# Mutating a minibinder against a bacterial nucleotidyltransferase

The target is a bacterial nucleotidyltransferase: MSKNHYSDYDEDTTARCERALVTLLGDVGPWGNRIYLAGGLAPRYIVGSLPEGARPHVGTTDVDLVIGLTVDADSDETYRTLENNLRKSGFEPENSFRWKRQVDGVTILVEFMCDTDQVEPGRIFRPKQGLGTKLGAFNVRGAQLIAKDFTEHSLEADRLDDGGRSRVTVRVANILSYTVLKILAFQDRHENKDAYDLIYCLLNFGDGPEDAGRTAANSAIYGAAQVHEATHLLAQRFAAAENDGPHAYANFLAEGSDRDEPARLRQEAVAVVRAFLAAAGF

The starting binder: PTSNDPNSIFRYVAELIFSGEIYHVWIRRLSKRYLVENDGVYRVMSKRQYEEWLERMARGEAA

A model of the two together, with the target as the first chain:
């Protein structure tokens, strides 16, 4: 069932997802440079230091890993290595791009994405040399941009196995590539959480959405056609408080004791996007 | 716009008047971002931006 409301998320499950990430990245060896974190867990790392008294990002029940792979013949080894590590760590396929493991009665999910011309967007890509290999990735527009627009973060957590505490370097989508990924996902599936993740990151990045915009303006992907397509879509979906973007954001957050608060949240989303786009020059 | 509900995301902070314009201010309780409204136009500010903005407005500078 899709998580569309803030109260549906819990911090203990998020911590378990971080343990899965540390466990998986600790075992990928030379392929670690081809794996990028995006999706629900990524905002926690994108935002960095929060203002005093600020609440951390709502986590996720899934670990969404974006595999920043060049999907050609060389990519098959990364898929094979990842599948071997998943199985060694006790994960089993739910389907080709979503793998699960039970930890103390709680299910942890890991999902894989790619961005390739070999299948249509929204379809599952499977490596051509996938004989005996179950791992694939969900083909998502914009995910390839992350390989050219990411930051590195140190993550420390207890492994899911008996490996003790581990520290890994996680490559996390930067604000522009993340924003592109999220607005394209919002267009394709219209999830409230996509709007929440997007606005949360822009609102809390550095000193606010203007900092996010300045960072975007300096990104190596700034000139990409897909970035300009995505930012036009962002402007359209968040142009006014009555648009579906601000509504999705407010619906994810509001629990309804103040009748004016949803309208205020919608206006906040509009203001955040406007400041970001202006500062970025889009 | 003046709800004191401790469970609300925004808390009303002030009605400010500068150069004949009325500004309504809210703060997010948990993220410490300010939301400032004038004549239906909303802006989001960090604490630092809000304090700098107040200083400029008090000096009579343009908003």
């Amino acid at each position: 069932m899709s998580k569309n409301h803030y109260s549906d998320y819990d911090e203990d499950t998020t911590a378990r997802c971080e343990r899965a990430l540390v466990t998986l990245l600790g075992d990928v060896g030379p392929w670690g440079n081809r794996i990028y974190l995006a999706g629900g867990l990524a905002p926690r790392y994108i935002v960095g230091s929060l203002p005093e008294g600020a609440r951390p990002h709502v986590g996720t029940t899934d670990v969404d890993l974006v595999i920043g792979l060049t999907v050609d013949a060389d990519s098959d080894e990364t898929y094979r290595t990842l599948e071997n590590n998943l199985r060694k760590s006790g994960f089993e396929p739910e389907n080709s791009f979503r793998w699960k493991r039970q930890v103390d009665g709680v299910t942890i999910l890991v999902e894989f994405m790619c961005d390739t011309d070999q299948v249509e967007p929204g379809r599952i890509f499977r490596p051509k040399q996938g004989l005996g290999t179950k791992l694939g990735a969900f083909n998502v527009r914009g995910a390839q941009l992350i390989a050219k627009d990411f930051t590195e973060h140190s993550l420390e957590a207890d492994r899911l196995d008996d490996g003790g505490r581990s520290r890994v370097t996680v490559r996390v989508a930067n604000i522009l590539s993340y924003t592109v990924l999220k607005i394209l996902a919002f267009q394709d599936r219209h999830e409230n959480k996509d709007a929440y993740d997007l606005i949360y990151c822009l609102l809390n990045f550095g000193d606010g959405p203007e900092d996010a915009g300045r960072t975007a303006a300096n990104s190596a992907i700034y000139g990409a056609a897909q970035v300009h397509e995505a930012t036009h879509l962002l402007a359209q979906r968040f142009a006014a408080a009555e648009n579906d973007g601000p509504h999705a954001y407010a619906n994810f957050l509001a629990e309804g004791s103040d009748r004016d608060e949803p309208a205020r949240l919608r206006q906040e989303a509009v203001a955040v996007v406007r400041a970001f786009l202006a500062a970025a020059g889009f | 716009p003046t709800s004191n509900d401790p469970n609300s995301i925004f808390r009303y902070v002030a009605e400010l008047i500068f150069s004949g314009e009325i500004y309504h201010v809210w703060i997010r309780r948990l993220s410490k971002r300010y939301l400032v409204e004038n004549d239906g136009v909303y802006r989001v500010m960090s604490k630092r931006q809000y304090e700098e903005w107040l200083e400029r407005m008090a000096r009579g500078e343009a908003a």

All structures here are computed, and every effect on binding is a prediction rather than a measurement.

1. Following Val41 to Ala and Val44 to Ile, both in the binder's fourth strand, the complex shows impaired predicted binding. Position 41 makes little contact either way. Ile44 trades the target's Val272 for Glu268 and Ala271, while the binder's Leu35 loses Glu268, so the larger side chain may disturb nearby packing. The starting design remains the incumbent, the best so far.

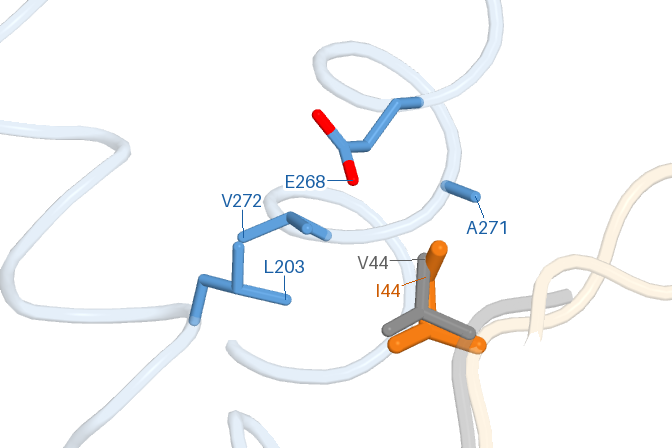
Val44 to Ile, with the old side chain gray, the new one orange, and target residues including Glu268, Ala271 and Val272 blue. In every panel, a dashed line is a polar contact in that particular model; a bond that most other predictions lack is treated as absent in the text.

2. The binder bearing Leu30 to Asp and Arg33 to His is predicted to engage the target more tightly than the incumbent does, and replaces it. Loop residue 30 keeps its backbone hydrogen bond to the target's Arg55 but loses that to Ala54. In strand three, His33 retains target Leu203 but releases Gly206. An acid may suit the neighborhood of Arg55, though the contacts don't explain the gain.

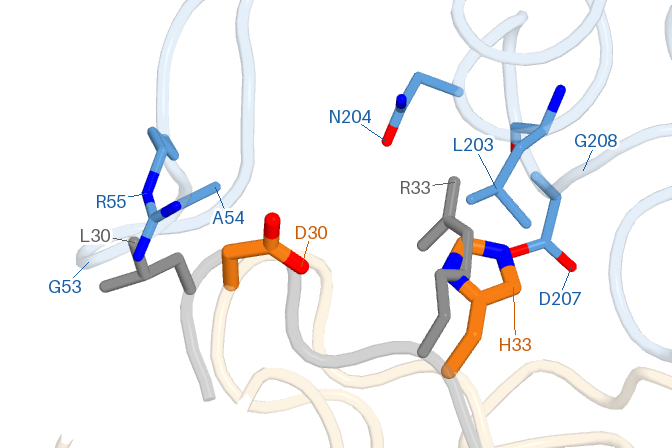
Leu30 to Asp and Arg33 to His, with target Ala54, Arg55 and Leu203.

3. Owing to Phe10 to Gln and Gln49 to Glu, the modeled complex weakens sharply, and the binder cannot be placed reliably. Phe10, in strand one, normally lies against the target's Arg264, Leu265 and Glu268. Glutamine probably covers that patch poorly, and Glu49 in the binder's helix may repel target Glu210. Both mutations are dropped.

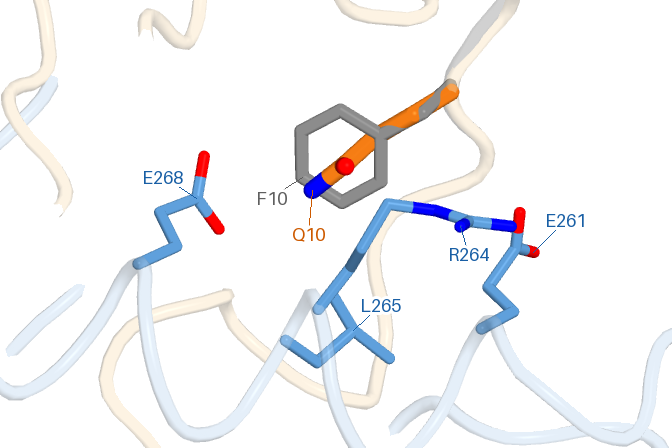
Phe10 to Gln, overlaid on the incumbent's pose beside target Glu261, Arg264, Leu265 and Glu268.

4. Following Arg28 to Pro and Lys32 to Ser, computed binding is impaired, and the incumbent stands. In strand two, Arg28 rests against target Leu203, hydrogen-bonds to Tyr249 and forms a salt bridge with Glu268. Proline merely grazes Glu268 and, lacking a backbone NH, may also disturb the strand. Binder position 32 stays peripheral.

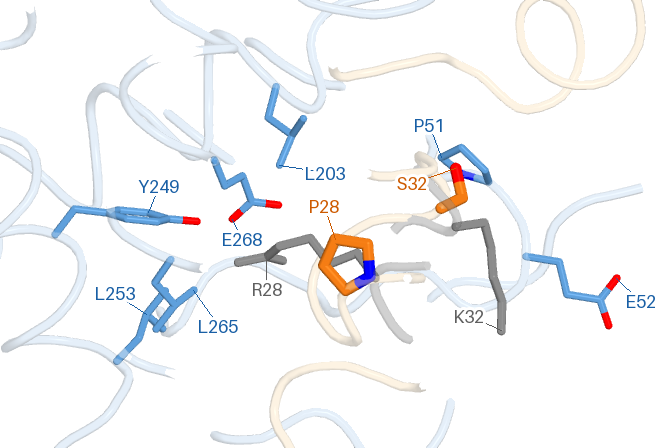
Arg28 to Pro and Lys32 to Ser, with target Glu52, Leu203, Tyr249 and Glu268.

5. The binder bearing Ser3 to Thr and Asp30 to Asn is expected to engage the target about as tightly as the incumbent, which stays. Residue 3 still only brushes target Asp258. Asn30 keeps the backbone bond to target Arg55 and adds one to Ala54, suggesting that a negative charge is dispensable here.

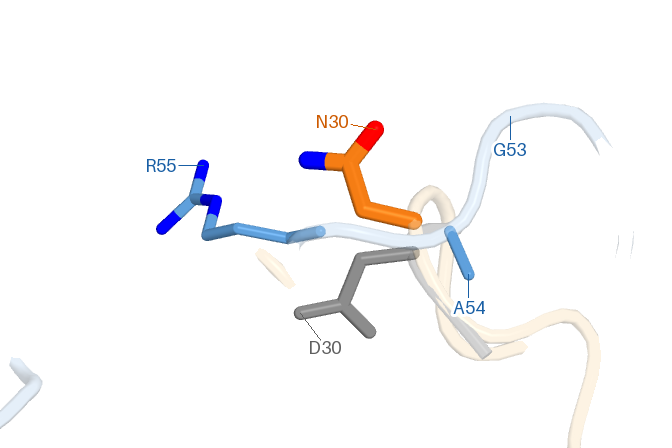
Asp30 to Asn, beside target Gly53, Ala54 and Arg55.

6. Owing to Arg28 to Lys and Ser31 to Trp, the predicted complex weakens greatly and has no dependable arrangement. Lysine keeps arginine's charge but not its hydrogen-bonding geometry. Tryptophan may crowd a loop site where serine just reaches the target's Pro51, Ala54, Leu203 and Asn204. Either could be responsible, and neither is kept.

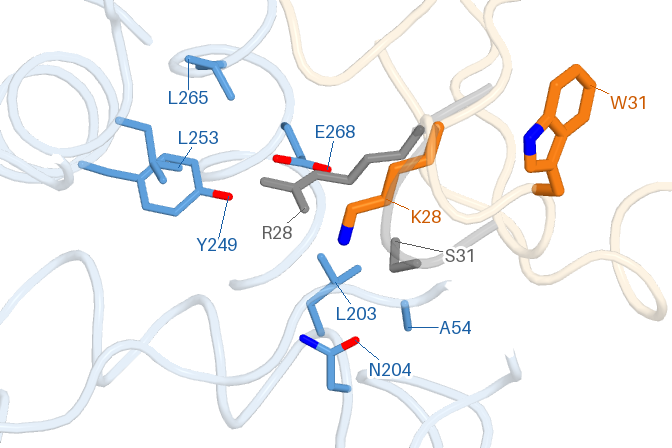
Arg28 to Lys and Ser31 to Trp, overlaid on the incumbent's pose near target Ala54, Leu203, Tyr249 and Glu268.

7. Following Ser46 to Asp and Arg48 to Tyr, predicted binding is severely impaired, and the binder's placement becomes uncertain. The mutant removes the salt bridge from its helix to target Asp207 and puts an acid beside that same residue, plausibly turning attraction into repulsion. The incumbent holds.

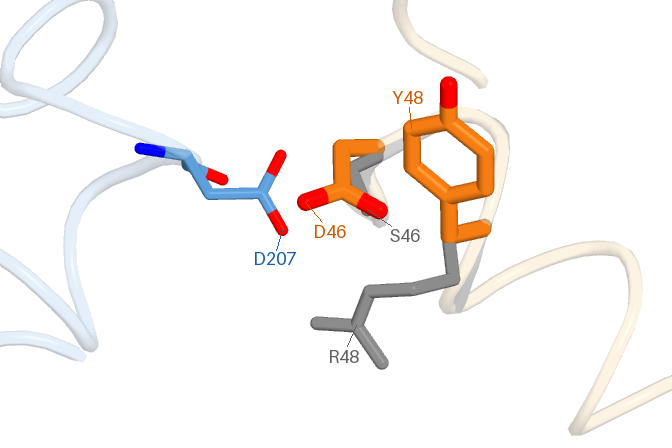
Ser46 to Asp and Arg48 to Tyr, overlaid on the incumbent's pose beside target Asp207.

8. The binder bearing Arg28 to Asn and His33 to Arg is modeled as engaging the target more tightly than the incumbent does. Asn28 exchanges arginine's broad contacts for a hydrogen bond to target Glu268. The restored Arg33 lies against target Leu203, bonds to the Gly206 backbone and forms a salt bridge with Asp207. The binder's Ser31 settles onto target Leu203, and its Lys32 onto target Gly53 and Ala54, perhaps because a shorter residue 28 lets this segment approach. This mutant becomes the incumbent.

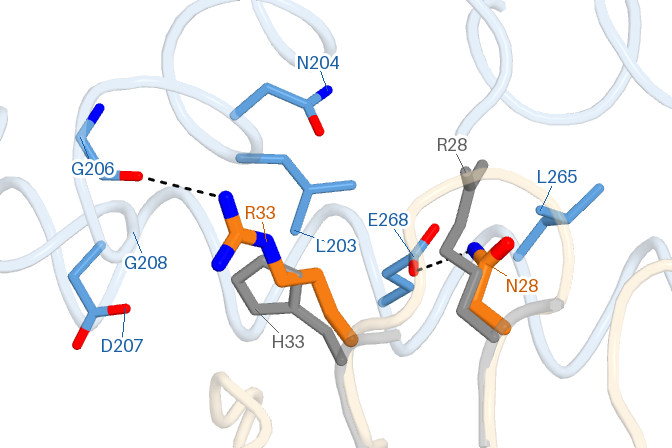
Arg28 to Asn and His33 to Arg, with target Leu203, Gly206, Asp207 and Glu268.

9. Owing to Pro6 to Val and Leu35 to His, the computed complex weakens, so the incumbent stays. Leu35, in strand three, spans target Arg264 and Glu268, whereas the more polar histidine meets only Glu268. The bond from binder Gln49 to target Glu210 also goes. Loop position 6 has no lasting contact, although losing proline could loosen it.

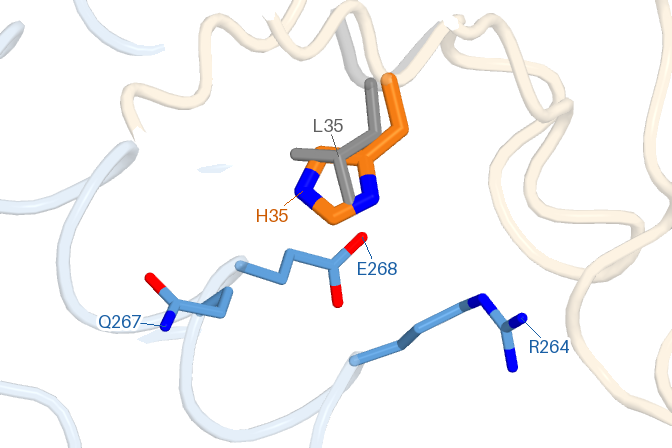
Leu35 to His, beside target Arg264, Gln267 and Glu268.

10. Following Phe10 to Tyr and Lys32 to Gly, the complex shows greatly impaired predicted binding. Tyr10 preserves the ring's packing and even hydrogen-bonds to target Glu268. Gly32, however, gives up target Pro51, Gly53 and Ala54, and binder Ser31 leaves target Leu203. These losses point toward glycine, but a cost of burying tyrosine's hydroxyl cannot be excluded. Neither is carried forward.

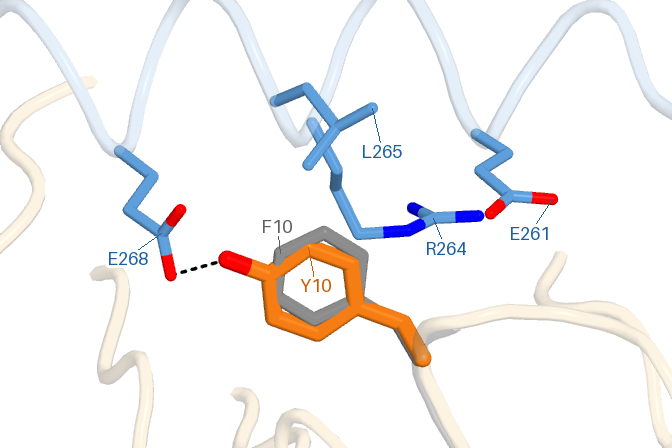
Phe10 to Tyr, among target Glu261, Arg264, Leu265 and Glu268.

11. The binder bearing Asp30 to Met and Arg33 to Pro is predicted to engage the target far less tightly than the incumbent, and is discarded. The incumbent's Asp30 holds target Arg55 by both a backbone bond and a salt bridge; Met30 shifts to target Tyr6, Leu253 and Asn204. Pro33 keeps target Leu203 but loses Gly206 and Asp207. Proline may distort the strand and displace the adjoining loop.

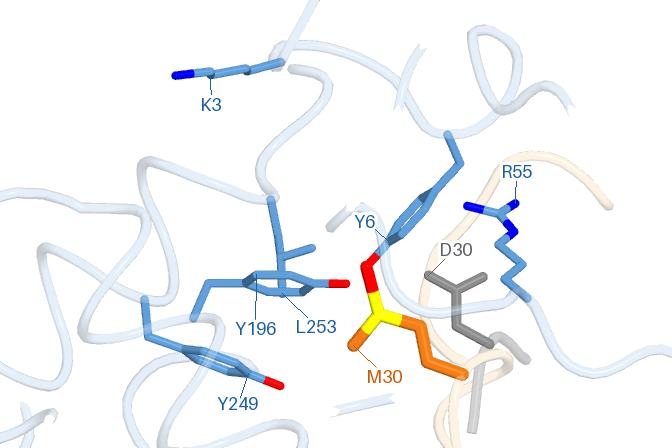
Asp30 to Met, with target Tyr6, Arg55 and Leu253.

12. With Asp30 to His and Arg33 to His, the modeled complex stays about as strong as before, and the incumbent remains. His30 keeps the backbone bond to target Arg55 and replaces the salt bridge with a hydrogen bond. His33 loses target Gly206 and Asp207 but bonds to the Leu203 backbone. The new hydrogen bonds may offset the lost charge pairs.

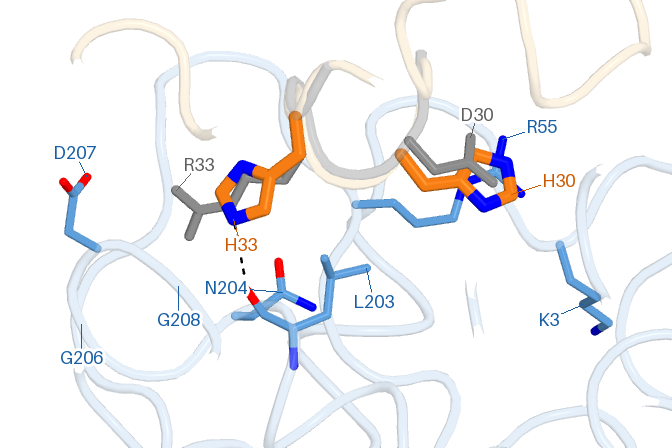
Asp30 to His and Arg33 to His, with target Arg55, Leu203, Gly206 and Asp207.

13. Following Asn7 to Ala and Asp30 to Ala, predicted binding is essentially unchanged, and neither mutation is adopted. Loop residue 7 makes no persistent contact. Ala30 loses the salt bridge to target Arg55 yet keeps the packing and backbone bond, which suggests that these matter more than charge.

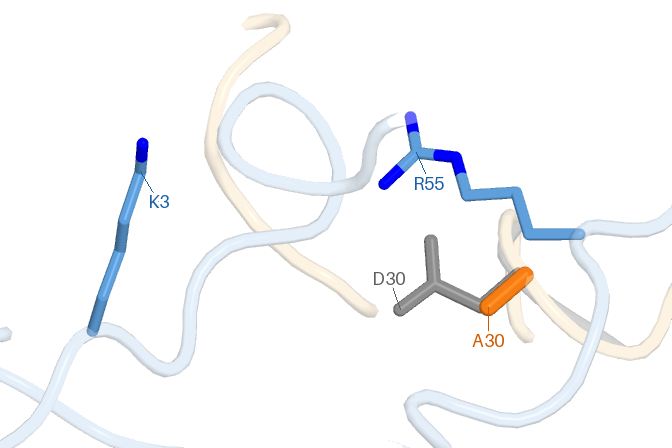
Asp30 to Ala, beside target Lys3 and Arg55.

14. The binder bearing Phe10 to Met and Arg29 to Leu is expected to engage the target less tightly than the incumbent, which is retained. Met10 covers phenylalanine's patch plus target Glu261, and loop residue 29 still skims target Gly53. Binder Arg33 gains a bond to the target's Asp207 backbone, while binder Gln49 loses target Glu210. These contacts offer no clear explanation.

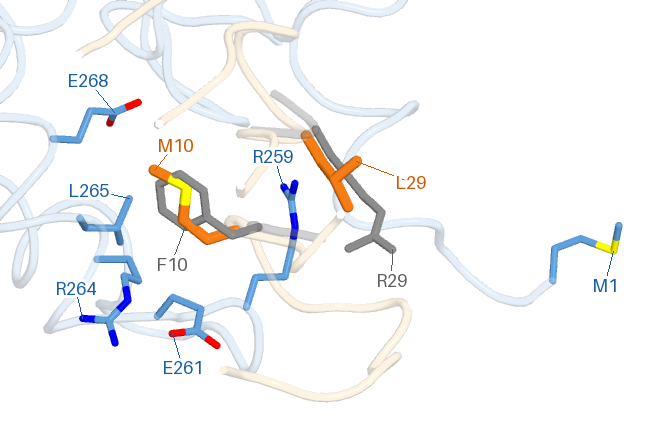
Phe10 to Met and Arg29 to Leu, with target Glu261, Arg264, Leu265 and Glu268.

15. Owing to Leu35 to Ala and Arg48 to Tyr, the predicted complex weakens, and the mutant is set aside. Alanine seems too short to reach target Arg264 and Glu268, and tyrosine cannot form the salt bridge with target Asp207. Binder Gln49 again loses target Glu210. The decline is milder than in mutant 7, which shares Tyr48, hinting that Asp46 adds harm there.

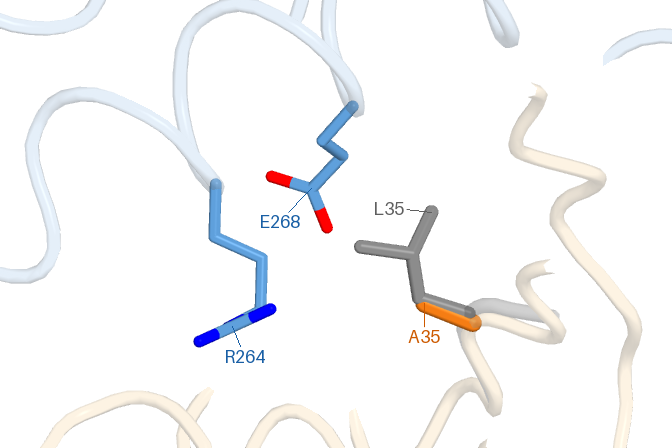
Leu35 to Ala, beside target Arg264 and Glu268.

The best design overall is mutant 8, which differs from the start by Arg28 to Asn and Leu30 to Asp and is predicted to bind far better, with a confidently modeled interface: PTSNDPNSIFRYVAELIFSGEIYHVWINRDSKRYLVENDGVYRVMSKRQYEEWLERMARGEAA

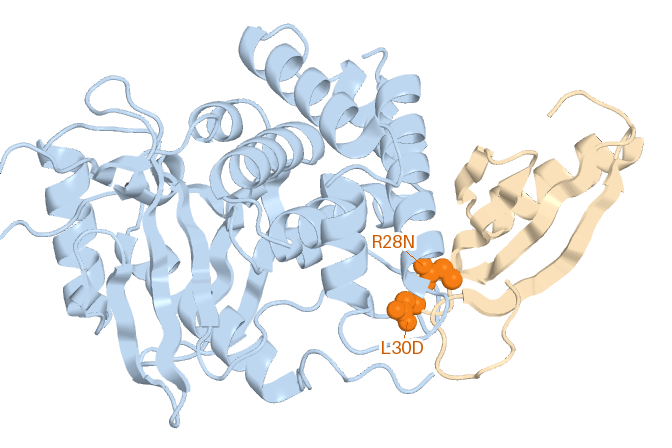
The final complex, with the target pale blue, the binder pale orange, and the binder's Asn28 and Asp30 side chains as orange spheres.

The predictions favor a binder that lays hydrophobic side chains along the target helix spanning Glu261 to Glu268. The binder's Ile9, Phe10, Trp26, Leu35 and Tyr42 do this, while the short, polar Asn28 bonds to target Glu268. Around the target's acidic Asp207 and Glu210, they favor positive charges and hydrogen-bond donors: binder Arg33, Ser46, Arg48 and Gln49, with histidine a plausible alternative at 33. Binder position 30 appears to need its backbone bond to target Arg55 more than any one side chain, accepting Asp, Asn, His or Ala. Beside it, small Ser31 and long Lys32 supply packing.

The predictions disfavor proline at binder positions 28 or 33, glycine at 32, bulk at 31, an acid at 46, and replacing Phe10, Leu35 or Arg48. Each of these cautions is an inference, because every mutation is tested alongside another.